# Fitting a nanobody to a Tenacibaculum maritimum transposase

A phenylalanine projects from a helix of the target, a transposase from Tenacibaculum maritimum, offering its ring to a nanobody binder. The site around it includes a lysine-bearing strand and a helical surface of mixed hydrophobic and acidic residues.

Target sequence: MTAKKYDNDFKVMLVELLKSGIKAKSLSEEYGVNDGVIRRWKREYEAKSGDFSKKRELSVEAQE

Starting nanobody: EVQLVESGGGVVQPGGSLRLSCAASGFTSSIIGMYWYRQAAGIERELIASITPRGTTHYVDSVKGRFTISRDNSENTMYLQMNSLRAEDTGLYYCASAARYIDDGVEVDSIYWGQGTLVTVSS

This is the structural model for those sequences.
């Protein structure tokens, strides 16, 4: 398992693709991000009223 | 340094066509996805098309069937073929790229943005 970081613009882009109708599992296969993580980012995005902290924030995620 | 440079914008009549290009340079690691966004006056920038690392394309409903994203892997260049243009397609079109780089020994997936190219659809 390798730890990895994602900037907020990257997370927003995946959330936007998910909301447009692409399945989380398909995004997981294409981008190498666990589909549970992508679903969590969508929840976080919606809980912040669609306003992630600005682009300079990074987060660390485990990669499977 | 990473650079994305859009080109191909201009003024066109309704029903016309334009082809946008996005040349990517300065990447020290893999480009893992490329996207087109557009921004009309008074509206937030919206993602309209994507091409994934495996070559799979996706389009939002408002452009599906009219726009085609493609990629030239040998030149790290992405294109957006825009057909059957409408007045509501007017806006600033941005290319974006997801890329993987190393920061302090850790892999980071990030988005890089171009400066935009203006498309005006008017009679």
């Amino acid at each position: 398992m390798t730890a990895k970081k994602y900037d907020n613009d990257f997370k927003v882009m995946l959330v936007e693709l998910l909301k447009s109708g692409i399945k989380a599992k398909s995004l997981s296969e294409e981008y190498g991000v666990n589909d549970g993580v992508i679903r969590r980012w969508k929840r976080e995005y919606e809980a912040k009223s669609g306003d992630f902290s600005k682009k300079r924030e990074l987060s660390v995620e485990a990669q499977e | 340094e990473v650079q994305l440079v859009e080109s191909g914008g201009g003024v066109v009549q309704p029903g016309g066509s334009l082809r946008l290009s996005c040349a990517a340079s300065g990447f020290t690691s893999s480009i893992i996805g490329m996207y087109w966004y557009r921004q009309a006056a008074g509206i937030e920038r919206e993602l309209i098309a994507s091409i994934t690392p495996r070559g799979t394309t996706h389009y939002v409903d408002s452009v599906k069937g009219r726009f085609t994203i493609s990629r030239d892997n040998s030149e790290n260049t992405m294109y957006l073929q825009m057909n059957s243009l409408r007045a509501e397609d007017t806006g600033l079109y941005y290319c974006a790229s997801a890329a993987r780089y190393i920061d302090d020994g850790v892999e980071v997936d990030s988005i890089y943005w171009g400066q935009g190219t203006l498309v005006t659809v008017s009679s």

Numbering runs sequentially along each chain, without an antibody scheme. Of the binder's three recognition loops, CDR3 pairs with the target strand around K5 and D7, while CDR1 and CDR2 meet the helices. All structures and binding effects here come from computation rather than experiment. Each candidate modifies the incumbent, the best design so far.

## Candidate 1: D109F

In CDR3, D109 forms a salt bridge with target K4, rests against Y6 and F10, and makes backbone hydrogen bonds with K5 and D7. Phenylalanine is predicted to improve binding, giving a new incumbent.

F109 keeps the backbone pairing and aromatic neighbors. The salt bridge disappears, but so does a close approach between the positive charges of binder R100 and target K4. An uncharged residue may better suit this aromatic patch.

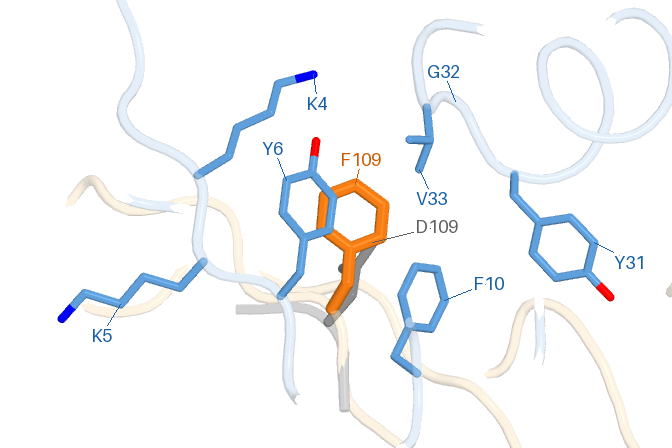
D109F near target K4, Y6 and F10, with the old side chain gray, the new one orange and target residues blue. In every panel, a dashed line is a polar contact in that particular model; the text counts only contacts that most of the models share.

## Candidate 2: F109Y

This substitution adds a hydroxyl to the ring lying against target Y6 and F10. Predicted binding is about the same, so F109 stays. Tyrosine makes the same contacts, suggesting that its hydroxyl adds little.

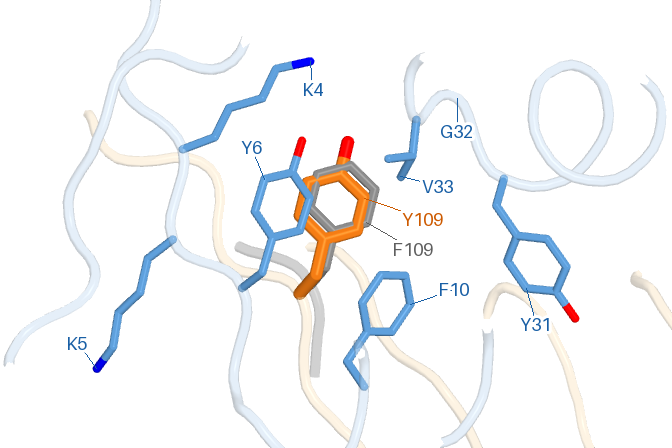
F109Y beside target Y6 and F10.

## Candidate 3: R54G

Glycine removes the CDR2 side chain that forms a salt bridge with target E30. The prediction hardly moves, and the incumbent stands. G54 has no lasting contact, so the bridge appears dispensable, perhaps because water competes for both charges.

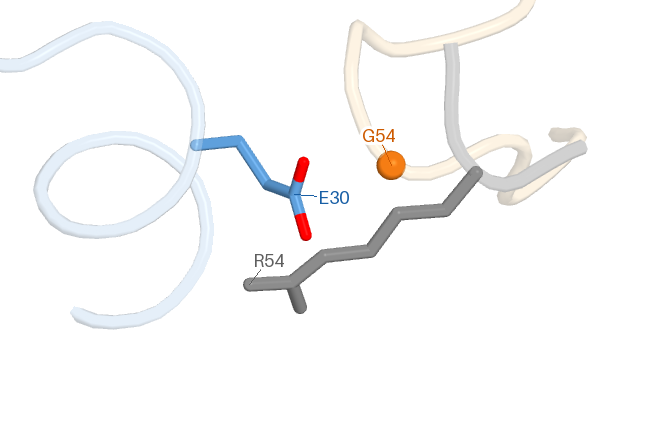
R54G beside target E30.

## Candidate 4: H58S

CDR2's H58 hydrogen-bonds to target S20 and touches I22. Serine leaves expected binding essentially level and is not adopted. It retains only the I22 contact, implying that the bonds to S20 contribute little.

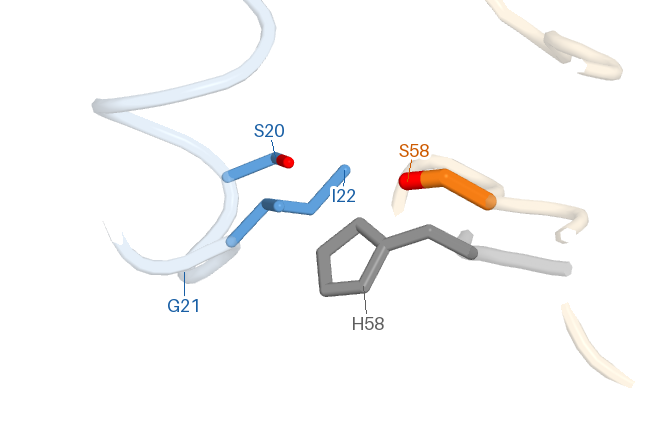
H58S near target S20 and I22.

## Candidate 5: I32P, A98V, V108K, S110H

CDR1's I32 touches target Y31. In CDR3, A98 meets target F10, V108 grazes K5, and S110 grazes D7 and F10. Together, the substitutions are predicted to impair binding severely and are discarded.

The complex cannot be modelled reliably. Proline might distort CDR1, or valine crowd F10, but no cause is isolated.

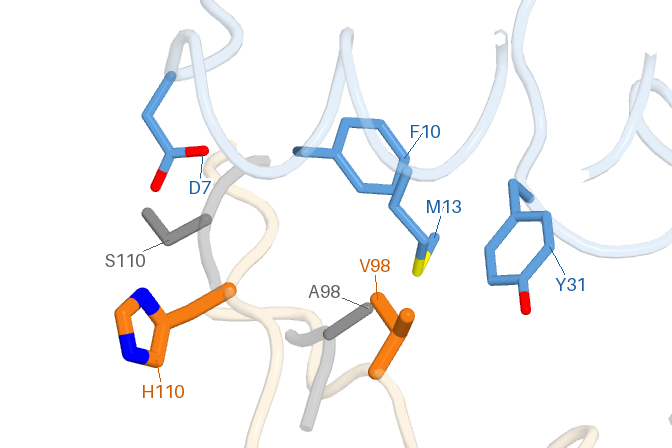
A98V and S110H near target D7, F10 and M13.

## Candidate 6: F109N

A small amide replaces the ring against target Y6 and F10. This is predicted to improve binding, and N109 enters the incumbent.

Asparagine preserves the packing and strand pairing while adding a hydrogen bond to the backbone of target K5. Binder R100 and I111 gain hydrogen bonds to target Y31 and D7, respectively. The amide probably helps because, unlike aspartate, it is neutral and can donate a hydrogen bond.

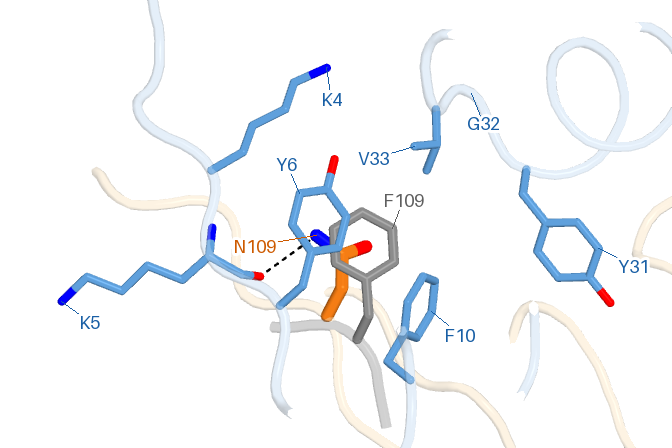
F109N beside target K5, Y6 and F10.

## Candidate 7: E107S

CDR3's E107 lies against target K4 and pairs with the backbone of A3 and K5. Serine is predicted to impair binding sharply, so glutamate stays.

The A3 bond is lost, as is binder N109's extra bond to K5. A long, acidic side chain near K4 may help align the strand, although the incumbent has no salt bridge there.

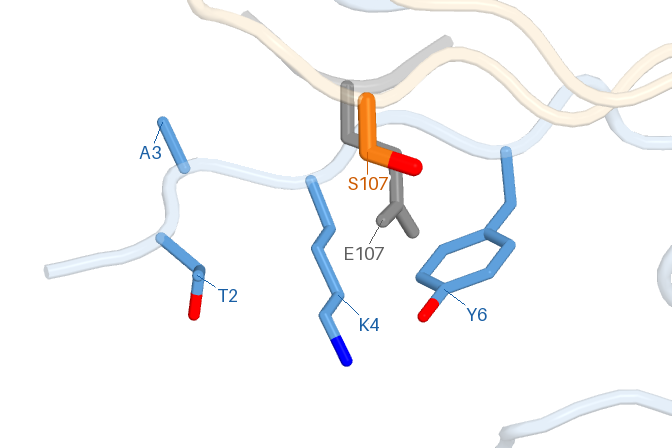
E107S beside target A3 and K4.

## Candidate 8: R54N, V108E, N109M, S110F

Binder R54 pairs with target E30 and N109 bonds to K5, while V108 and S110 only brush the target. The combination is predicted to impair binding greatly and is dropped.

E108 now meets target K5, and F110 reaches D7, R56 and L58. However, N54 scarcely reaches E30, M109 lacks the extra K5 bond, and binder E107 releases A3. Added packing apparently cannot offset weaker strand pairing, though individual effects are unresolved.

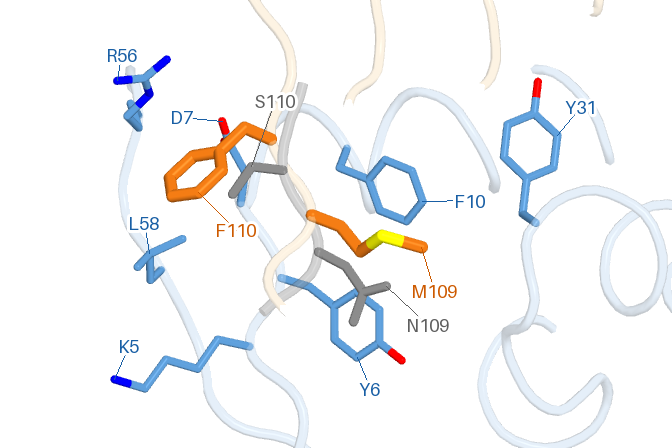
N109M and S110F near target Y6, D7, R56 and L58.

## Candidate 9: I32L, S50R, P53A, N109D

Binder I32 and N109 touch target F10; in CDR2, S50 skims L17 and P53 has no stable partner. These substitutions are predicted to impair binding heavily, and the incumbent holds.

L32 shifts to target Y31, while R50 and D109 form salt bridges with E30 and K4. Possible costs include the lost amide bond to K5, binder Y37's lost bond to E16, and binder R100's return toward K4.

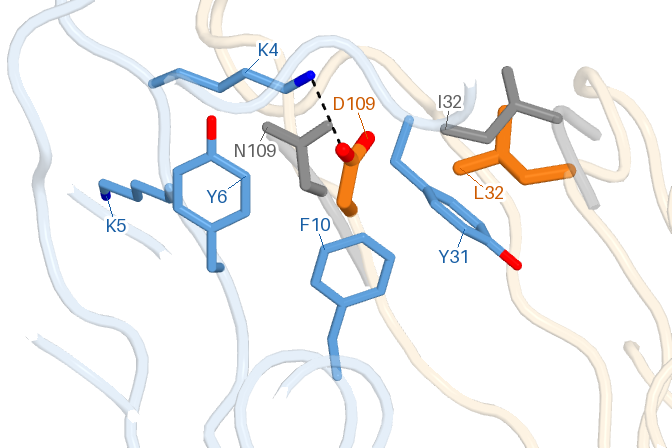
N109D and I32L near target K4, F10 and Y31.

## Candidate 10: R54K

Lysine keeps the positive charge of the arginine paired with target E30. Modelled binding is little changed, and R54 remains. K54 makes no persistent contact, again suggesting that this salt bridge is optional.

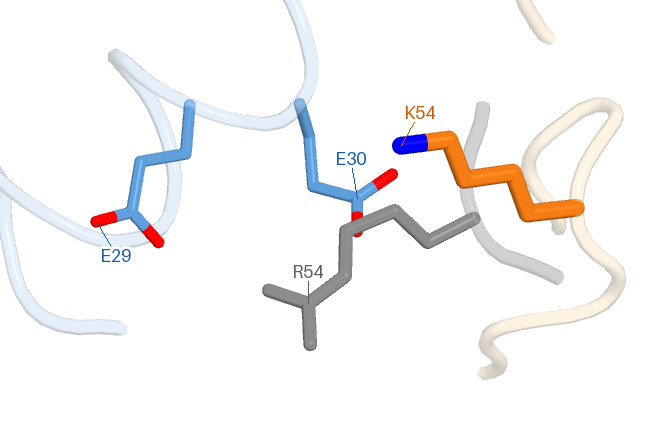
R54K near target E29 and E30.

## Candidate 11: T52M, R54P, H58W, N109I

In CDR2, T52 and R54 touch target E30 and H58 meets S20 and I22, while CDR3's N109 bonds to the strand. The set is predicted to impair binding drastically and is rejected.

No dependable arrangement emerges, so contacts cannot explain the result. Proline's rigidity and tryptophan's bulk are possible contributors.

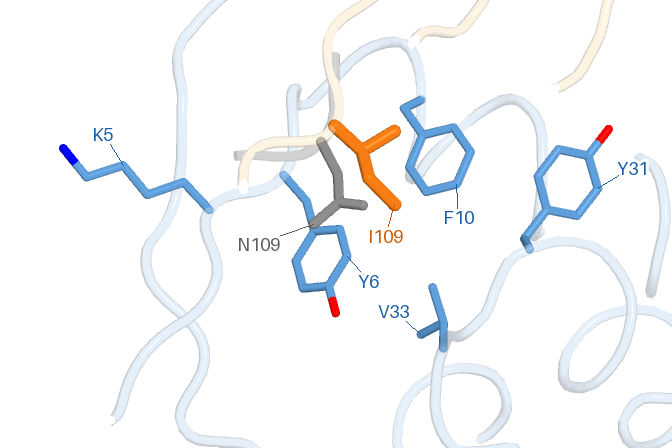
N109I near target K5, Y6 and F10.

## Candidate 12: I111L

CDR3's I111 contacts target D9, F10 and M13, and its backbone bonds to D7. With leucine, predicted binding is comparable, so the incumbent stays. L111 keeps everything except the F10 contact, which seems expendable at this position.

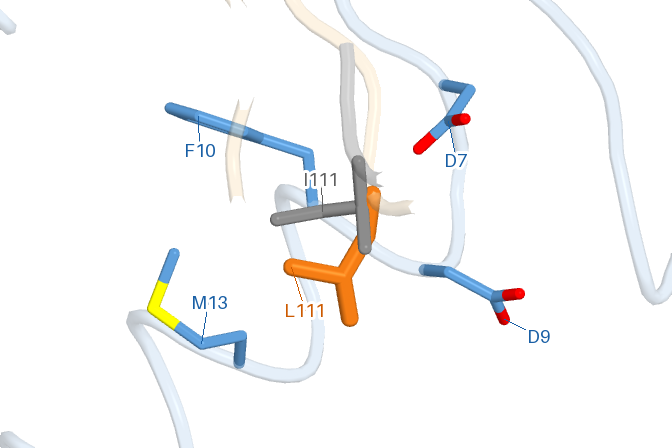
I111L among target D7, D9, F10 and M13.

## Candidate 13: I51L

I51 in CDR2 has no regular contact with the target. Leucine makes no appreciable difference to computed binding and is not retained. It also stays clear of the target, which probably explains the tolerance.

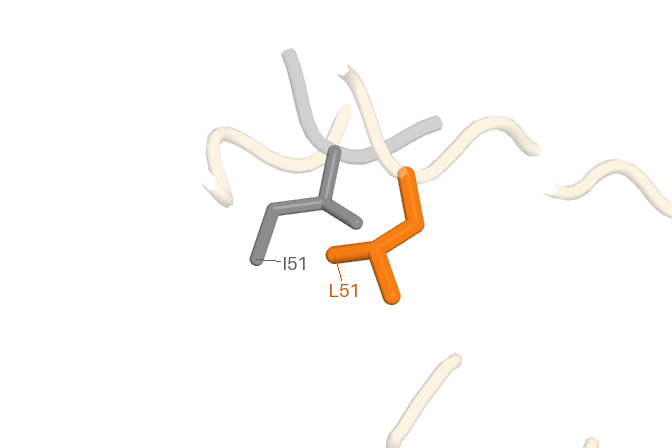
I51L, with no target residue near enough to draw.

## Candidate 14: E107L

Leucine replaces the glutamate that lies along target K4 and pairs with A3 and K5. It is predicted to impair binding strongly, and E107 remains.

The same contacts persist, so they do not explain the loss. Since serine and leucine both remove a negative charge, attraction to the target's nearby lysines is a plausible factor.

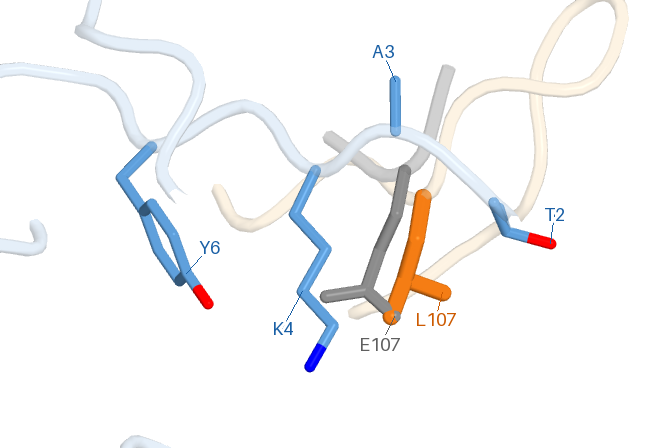
E107L beside target A3 and K4.

## Candidate 15: T52L, R54K, A99T, I111L

Binder T52 and R54 contact target E30, CDR3's A99 has no settled partner, and I111 meets D9, F10 and M13. This candidate is predicted to improve binding, and all four substitutions carry forward.

L52 spans target L17, E30 and Y31, while the K54 backbone and binder T56 hydrogen-bond to E30. T99 brushes F10 as L111 leaves it. R54K and I111L were each neutral alone, making broader hydrophobic packing by L52 an attractive explanation, though it is never tested separately.

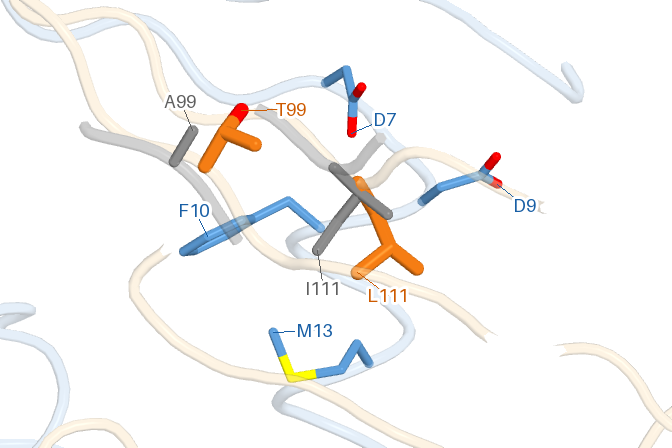
I111L and A99T near target D9, F10 and M13.

## Candidate 16: P53S, E107Y, N109L, L111I

Binder P53 now rests on target E30 and Y31, E107 and N109 pair with the strand, and L111 touches D9 and M13. Changing them together is predicted to impair binding severely, leaving the incumbent in place.

I111 regains target F10, but S53 loses contact, Y107 releases A3, and L109 lacks the extra K5 bond. Losing the glutamate may matter, given the earlier single substitutions.

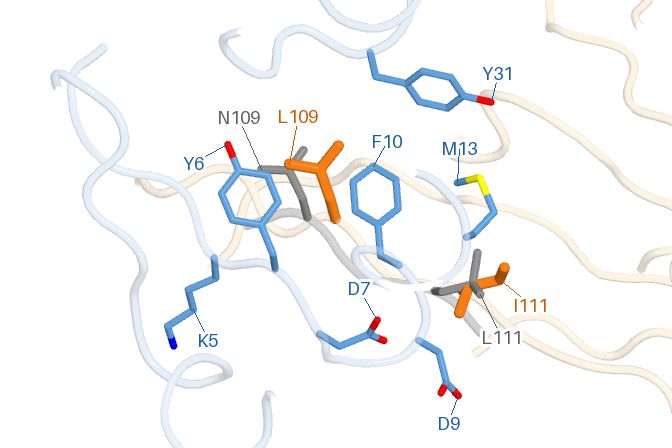
N109L and L111I near target K5, Y6, F10 and M13.

## Candidate 17: L52T, T99A, N109D, L111F

Binder L52 covers target L17, E30 and Y31, T99 skims F10, N109 bonds to K5, and L111 meets D9 and M13. The candidate is predicted to impair binding and is set aside.

F111 adds contacts with target F10 and R56, but T52 reaches only E30 and A99 loses touch. D109 trades the extra K5 bond for a salt bridge with K4, which binder R100 again approaches. Reduced CDR2 packing and charge repulsion may both contribute.

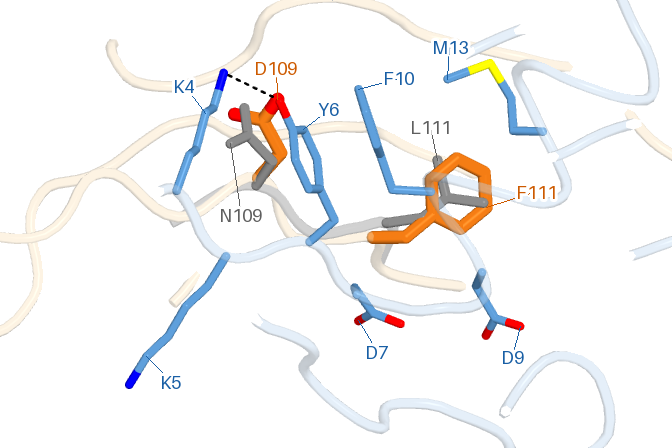
N109D and L111F near target K4, D7, F10 and M13.

## Candidate 18: Y35N

CDR1's Y35 leans on target M13 and hydrogen-bonds to Y31. Asparagine leaves predicted binding roughly unchanged, so tyrosine stays. N35 hardly reaches M13, but binder A98 and I32 pick up M13 and Y31, respectively, perhaps compensating.

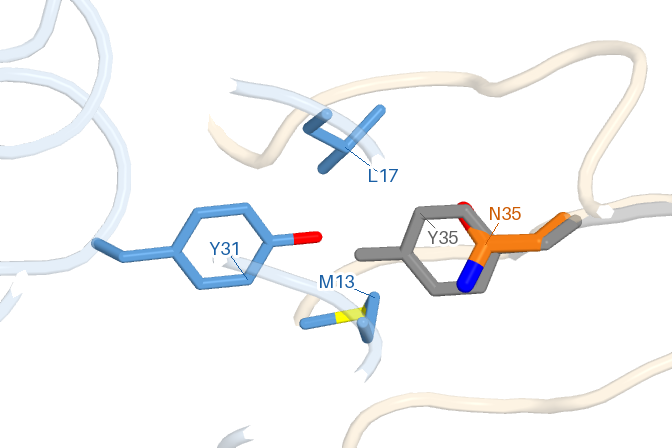
Y35N near target M13, L17 and Y31.

## What this target wants from a binder

Candidate 15 is the overall best, with predicted binding far better than the start. It carries T52L, R54K, A99T, D109N and I111L.

Final nanobody: EVQLVESGGGVVQPGGSLRLSCAASGFTSSIIGMYWYRQAAGIERELIASILPKGTTHYVDSVKGRFTISRDNSENTMYLQMNSLRAEDTGLYYCASATRYIDDGVEVNSLYWGQGTLVTVSS

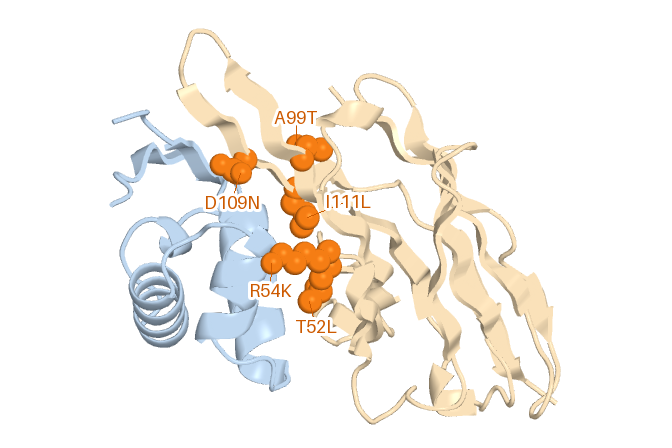
The final complex, with the target pale blue, the binder pale orange and side chains that differ from the start as orange spheres.

The predictions favor a CDR3 whose backbone pairs with target A3, K5 and D7. Along it, they prefer glutamate at binder position 107, near target K4, and asparagine at 109, where a neutral amide bonds to K5 beside Y6 and F10. Either leucine or isoleucine serves at 111, against D9 and M13. In CDR2, they favor a combination that places hydrophobic L52 across target L17 and Y31.

Binder positions 35, 51, 54 and 58 tolerate the single substitutions tried. The predictions argue against removing the charge at 107, restoring aspartate at 109, or accepting extra packing and salt bridges at the expense of hydrogen bonds to the target strand.